The starting design is a 120-residue nanobody that rests its CDR3 loop and one framework face against the sulfite reductase [NADPH] flavoprotein alpha-component (CysJ) of Buchnera aphidicola subsp. Schizaphis graminum.

Starting nanobody: QVQLVESGGGMVQPGGSLRLSCAASGFTFSDYVMAWVRRAPGKGPEWVSEISGSGDSTSYADSVKGRFTISRDNAKNTLYLQMNSLKPEDTALYYCVKYWYEYGEGYFSWGQGTQVTVSS

Target: YKPAVATVLLNQKITGRNSTKDVHHIELDITNSNIVYTPGDALGVWYQNSSQLIKQILKLLSIRISDKVKVKDKIITIFEALKKNFELTTNTKHIIQKYTDVTQNKFLKKIISDNKKLNNYVKKTPLLKMIYDHPKKLSSQQLISILRPLKPRLYSISSSQSEMNDEVHITVGVVKKQISGTIHLGGSSSYLSQFLKIDDSVKIFVEEKSNFRLP

Computed backbone of the complex, before any changes:
Amino acid sequence: YKPAVATVLLNQKITGRNSTKDVHHIELDITNSNIVYTPGDALGVWYQNSSQLIKQILKLLSIRISDKVKVKDKIITIFEALKKNFELTTNTKHIIQKYTDVTQNKFLKKIISDNKKLNNYVKKTPLLKMIYDHPKKLSSQQLISILRPLKPRLYSISSSQSEMNDEVHITVGVVKKQISGTIHLGGSSSYLSQFLKIDDSVKIFVEEKSNFRLP
Amino acid sequence: QVQLVESGGGMVQPGGSLRLSCAASGFTFSDYVMAWVRRAPGKGPEWVSEISGSGDSTSYADSVKGRFTISRDNAKNTLYLQMNSLKPEDTALYYCVKYWYEYGEGYFSWGQGTQVTVSS
């Protein structure tokens, strides 16, 4: 991939009051990025986790926000590591197994011993809810060992570079889930729709679509 | 792989009618909410209409309500938009859109669009 930095020009909700969906149209300035794309390509976006989500997780695990961790070959605060480097919303079987191993939680041990229970738990339980239900004091490095690296998200490009030389446009569906009376937001969709402001920078790349590209 | 191919656009006088079609392939069509989104010259995208997977529930933007009818034929994997009483402000590129989500994120698959031009 050839990563670049874009600047937000516009972030506008496009679905009307009668729609069941919350969809945002986002325009990004790609001047000086040397990005080339065609309609039907996808835009990859490295999102950032919200400070509020990070603080909630760290509090539940009794981790100080300023604690240091090693990420690859760098030493940074746990806050910085969680903001840009790790998935914090999606739960997976791997994450659940690692969290169970580190915490030795008896309820979760029963869940992971039965594949049907594990499959159901993954579907119902975002990462924050699992930690909220089963808190434990962890070290910052233990937390990092449980988490998966942040993966960029792909969004269909809705603009044409022949008409919009210096811009790329994407459309983002906002994801909200209500679990136990708490709203859980999608990581990338909430970043792009709610936290990203005009003039903010965002890290991107172009993924060529090989199968449904339009001329 | 998902494919959405729109057709049926063209040039029409005010008050006229057009029927747009979108041929869908690469997914179980009846499982997904489908929509039409349009983009007028110099404007951002505007949601027009959506229809549930079964076809039982439809909704429309206020600007097209009463004039446009969304429908689907799940046996033919085809989405339709019947547009009546067309106005110059309906001039736009009309996109067939599939809504889906995965891993807690919302995604949209877009067709290439079909041009509708309403002029006297």

Numbering runs sequentially along each chain, not by an antibody scheme. In the binder's CDR3, E105 hydrogen-bonds to the backbone of target G187, S188 and S189, while F108 lies against target V23, V172 and G173. Framework residues P45, W47 and W110 add packing. All structures here are computer models, and every effect on binding is predicted from them rather than measured.

Round 1. The binder's Y99, in CDR3, rests against target K21. What does Y99S do?

Prediction: Computed binding goes down, and the starting design remains the current lead. The variant cannot be placed reliably on the target. Serine may be too short to replace the ring's contact.

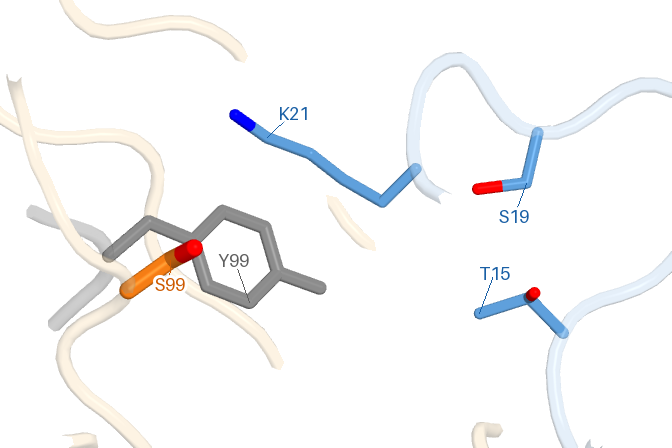
Y99S near target T15, S19 and K21, with the old side chain gray, the new one orange and target residues blue. Only one of the repeated predictions is pictured each time, with dashes for its possible hydrogen bonds; the text goes by what most predictions agree on, which may be fewer bonds.

Round 2. What if the same tyrosine beside target K21 becomes glutamate, Y99E?

Prediction: This substitution is predicted to strengthen binding and is carried forward. E99 forms a salt bridge with the lysine, suggesting that an opposite charge serves better here than a ring. The pose also shifts, bringing binder W47 against target V23 and binder E50 against target K21.

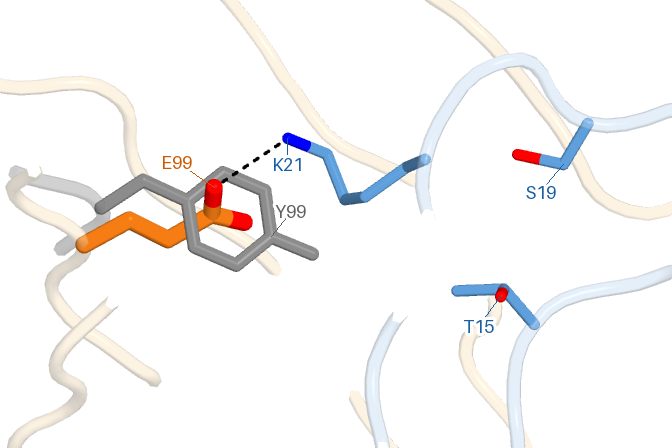
Y99E with target T15, S19 and K21.

Round 3. With the binder's E50, in CDR2, now leaning on target K21, how does E50N fare?

Prediction: Computed binding is about the same, so E50 stays. Asparagine only grazes the lysine, and a few contacts come and go elsewhere. The glutamate's charge seems to contribute little in this arrangement.

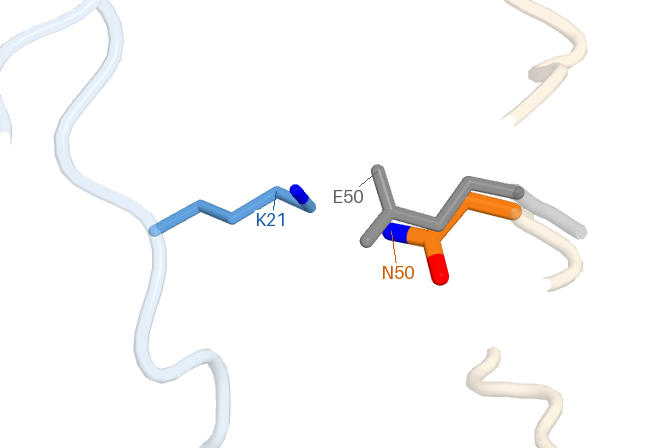
E50N beside target K21.

Round 4. Binder E99 holds a salt bridge to target K21. What follows from E99N?

Prediction: The predicted effect is strongly negative, and E99 is retained. No dependable pose emerges. Like serine, asparagine is short and neutral, so it probably supplies neither glutamate's charge pairing nor tyrosine's packing.

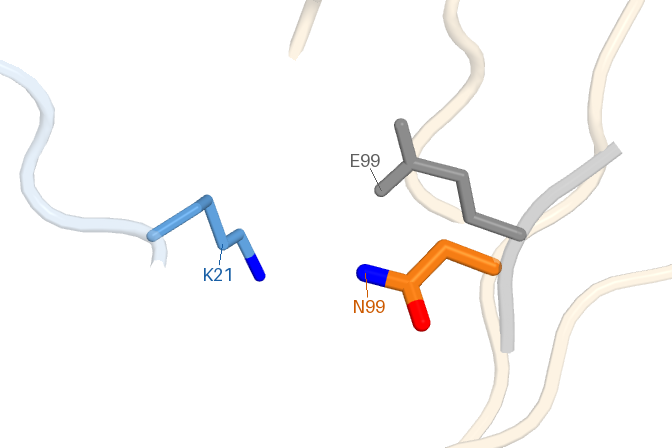
E99N beside target K21.

Round 5. Farther along CDR3, Y107 lies against target Y155. What happens with Y107G?

Prediction: This is expected to hurt binding badly, and the tyrosine stays. The model finds no convincing placement for the variant. Glycine removes the aromatic surface and frees the backbone, either of which could unsettle the loop.

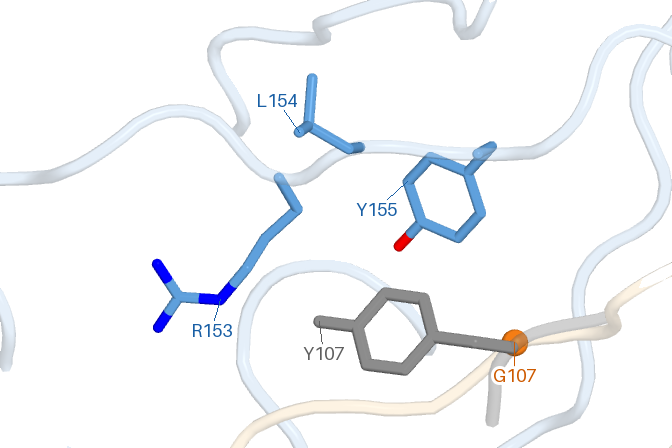
Y107G with target R153, L154 and Y155.

Round 6. Binder E50 still touches target K21. How about E50D, one carbon shorter?

Prediction: Computed binding goes up, making this the current lead. D50 keeps touching the lysine, binder Y101 loses its hydrogen bond to it, and binder E105 gains a salt bridge to target R153. Since the similarly sized asparagine brought no gain, short reach and negative charge may matter together.

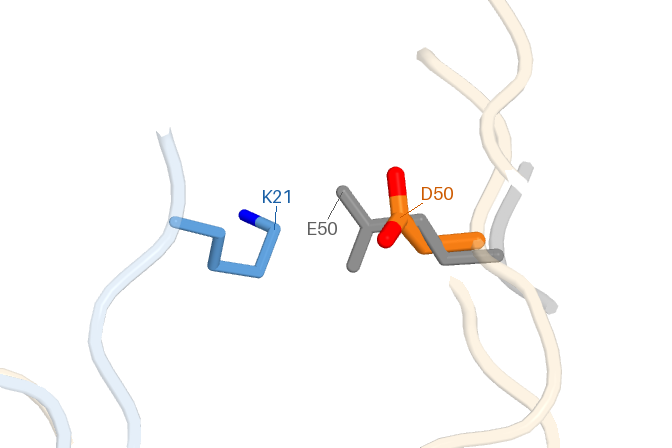
E50D beside target K21.

Round 7. In CDR3, W100 sits against target P215. What comes of W100Y?

Prediction: The substitution is expected to help and is kept. Yet Y100 makes no consistent target contact in this round, and binder R39 loses its hydrogen bond to target H169. The contacts do not explain the gain.

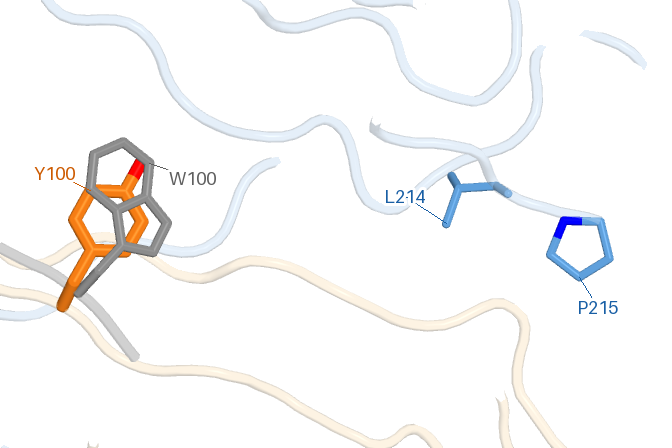
W100Y with target L214 and P215.

Round 8. Binder Y103 touches target T90, and the backbone of binder G104 hydrogen-bonds to target S189. What does Y103M/G104Y do to this stretch of CDR3?

Prediction: The predicted effect is roughly neutral, leaving the current lead in place. The M103 backbone bonds to target K177, while Y104 keeps the S189 bond and spreads over target T89, P126, K177, L185 and G186. There appears to be room here, but filling it need not raise computed binding.

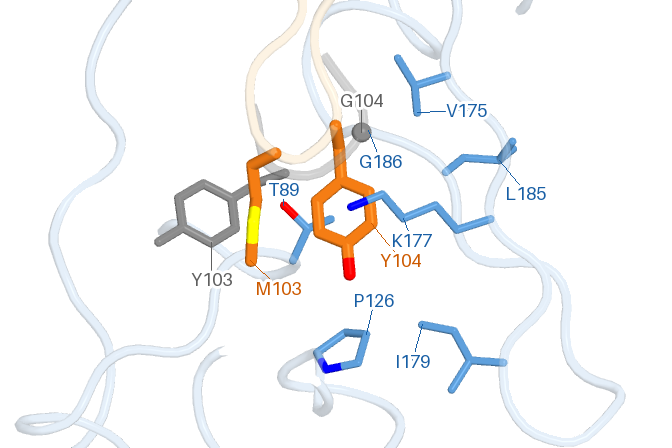
Y103M/G104Y among target T89, P126, K177, L185 and G186.

Round 9. Starting from those same contacts with target T90 and S189, what about Y103M/G104V?

Prediction: Computed binding hardly moves, and the pair is set aside. M103 meets target K124, P126 and K177, and V104 meets target T89 and T90. Binder E105 loses its salt bridge to target R153, which may offset the added packing.

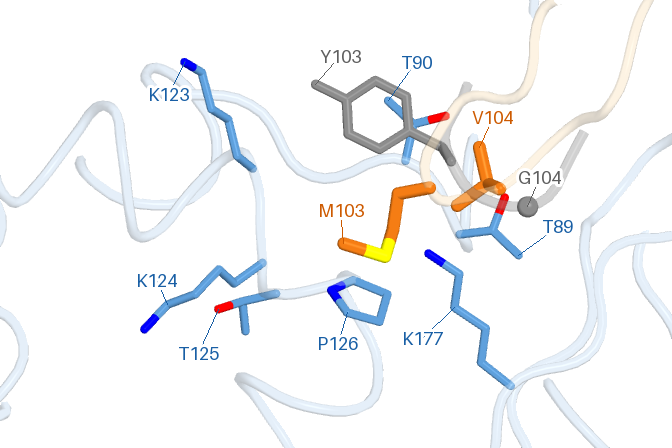
Y103M/G104V among target T89, T90, K124, P126 and K177.

Round 10. In CDR3, G106 pairs backbone to backbone with target G173, while F108 covers target V23, T171, V172 and G173 and bonds through its backbone to target S156. What is the effect of G106A/F108N?

Prediction: The pair is predicted to weaken binding greatly and is dropped. No trustworthy pose results. Alanine might crowd the backbone pairing, and asparagine would poorly replace a ring on a largely nonpolar patch, but this round cannot separate the two.

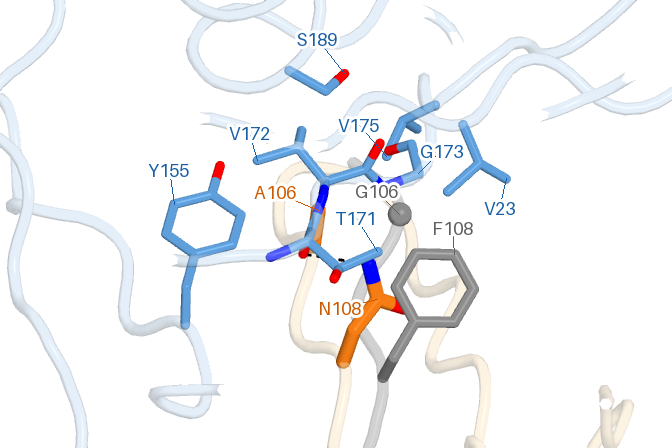
G106A/F108N with target V23, Y155, T171, V172 and G173.

Round 11. V33, in CDR1, only brushes target K21, and binder Y103 still rests on target T90. How does V33D/Y103W turn out?

Prediction: The predicted effect is positive, and both substitutions enter the current lead. D33 forms a salt bridge with target K21, as binder D50 now does too, although binder E105 loses its bridge to target R153. W103 lies against target P126, K177, I179 and H184. Added charge pairing and a broader ring are both plausible causes, and neither is tested alone.

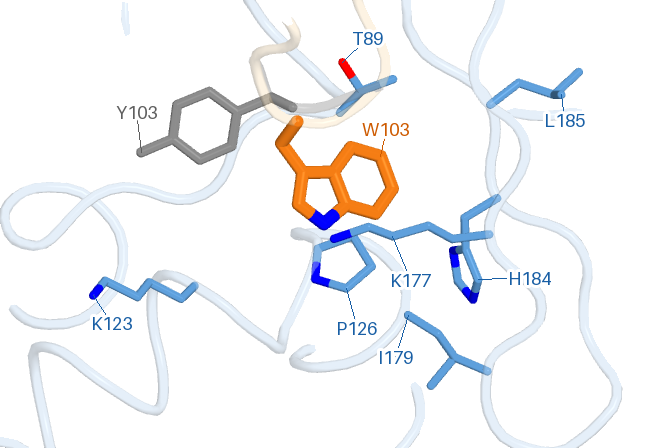
Y103W among target P126, K177, I179 and H184.

Round 12. Binder W103 occupies that patch around target P126, and binder F108 covers the one around target V172. What happens with W103Y/F108N?

Prediction: Computed binding falls steeply, so neither is adopted. The variant has no reliable placement. Earlier leads accommodate tyrosine at 103, which makes F108N, shared with round 10, the likelier cause, though it is never isolated.

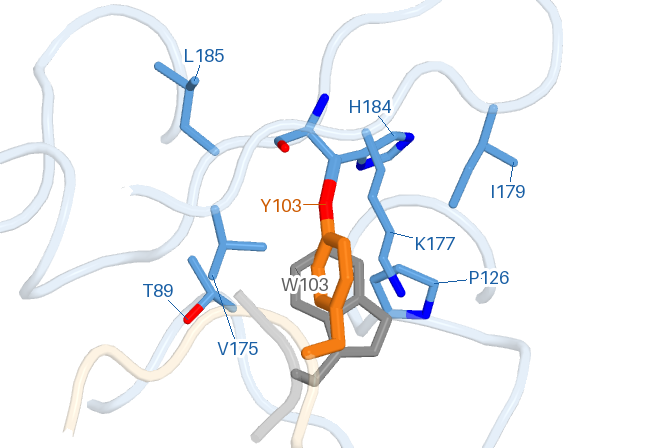
W103Y among target P126, K177, I179 and H184.

Round 13. Binder G104 contacts target S189 through its backbone. What does G104Q do on its own?

Prediction: Binding is expected to stay about level, and glycine remains. Q104 preserves the backbone bond and reaches target V175, K177, H184 and L185. Meanwhile binder W103 exchanges target K177 and H184 for T90 and N91, so the two neighbors may simply compete for one surface.

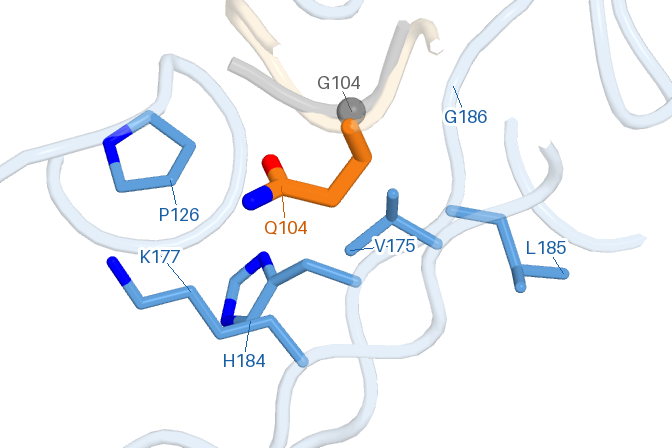
G104Q with target V175, K177, H184 and L185.

Round 14. In CDR3, Y101 leans on target V175, and G104 still bonds to target S189. What results from Y101N/G104Y?

Prediction: This pair is expected to hurt binding severely, and the current lead stands. N101 scarcely reaches target V175, while Y104 meets target K123, K124 and P126 and hydrogen-bonds to K177. The pose shifts, breaking the salt bridge from binder D50 to target K21 and the backbone pairing of binder W47 with target I14. Losing the ring at 101 may be responsible, but Y104, tolerated beside M103, could also fit poorly beside W103.

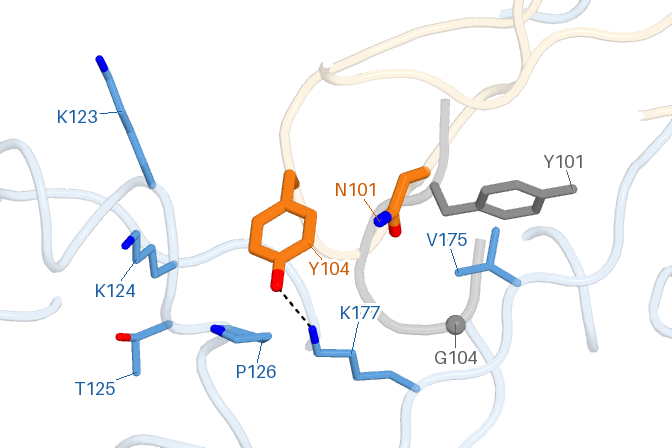
Y101N/G104Y with target K123, K124, P126, V175 and K177, the old binder overlaid on the new pose.

The best design overall comes from round 11. It carries V33D/E50D/Y99E/W100Y/Y103W and is predicted to bind far better than the start.

Its sequence: QVQLVESGGGMVQPGGSLRLSCAASGFTFSDYDMAWVRRAPGKGPEWVSDISGSGDSTSYADSVKGRFTISRDNAKNTLYLQMNSLKPEDTALYYCVKEYYEWGEGYFSWGQGTQVTVSS

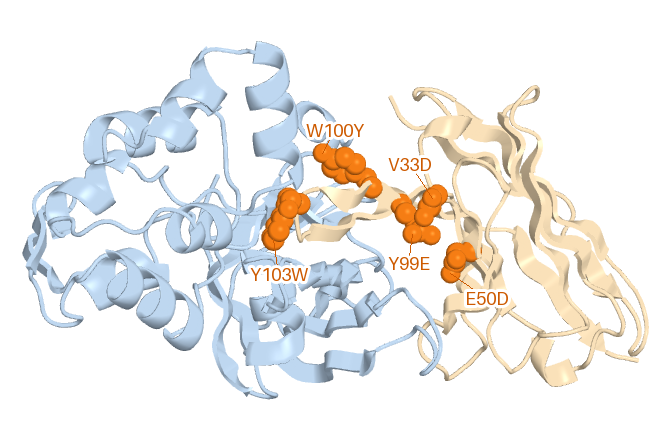
The whole final complex, with the target pale blue, the binder pale orange and side chains that differ from the start as orange spheres.

Against this target, the predictions favor surrounding target K21 with acidic side chains: glutamate at binder position 99 and aspartate at 50 and, less certainly, 33. They also favor an aromatic CDR3, with Y101 on target V175, W103 near target P126 and I179, Y107 on target Y155, and F108 over target V23 and V172. Tyrosine is preferred to tryptophan at 100, for unclear reasons.

Binder E105 and G106 hydrogen-bond to the target's backbone, while framework P45, W47 and W110 supply further packing. Extra bulk at binder position 104 brings no predicted gain. The changes to avoid are short neutral residues at 99, glycine at 107 and, on the evidence of paired substitutions only, asparagine in place of the rings at 101 and 108.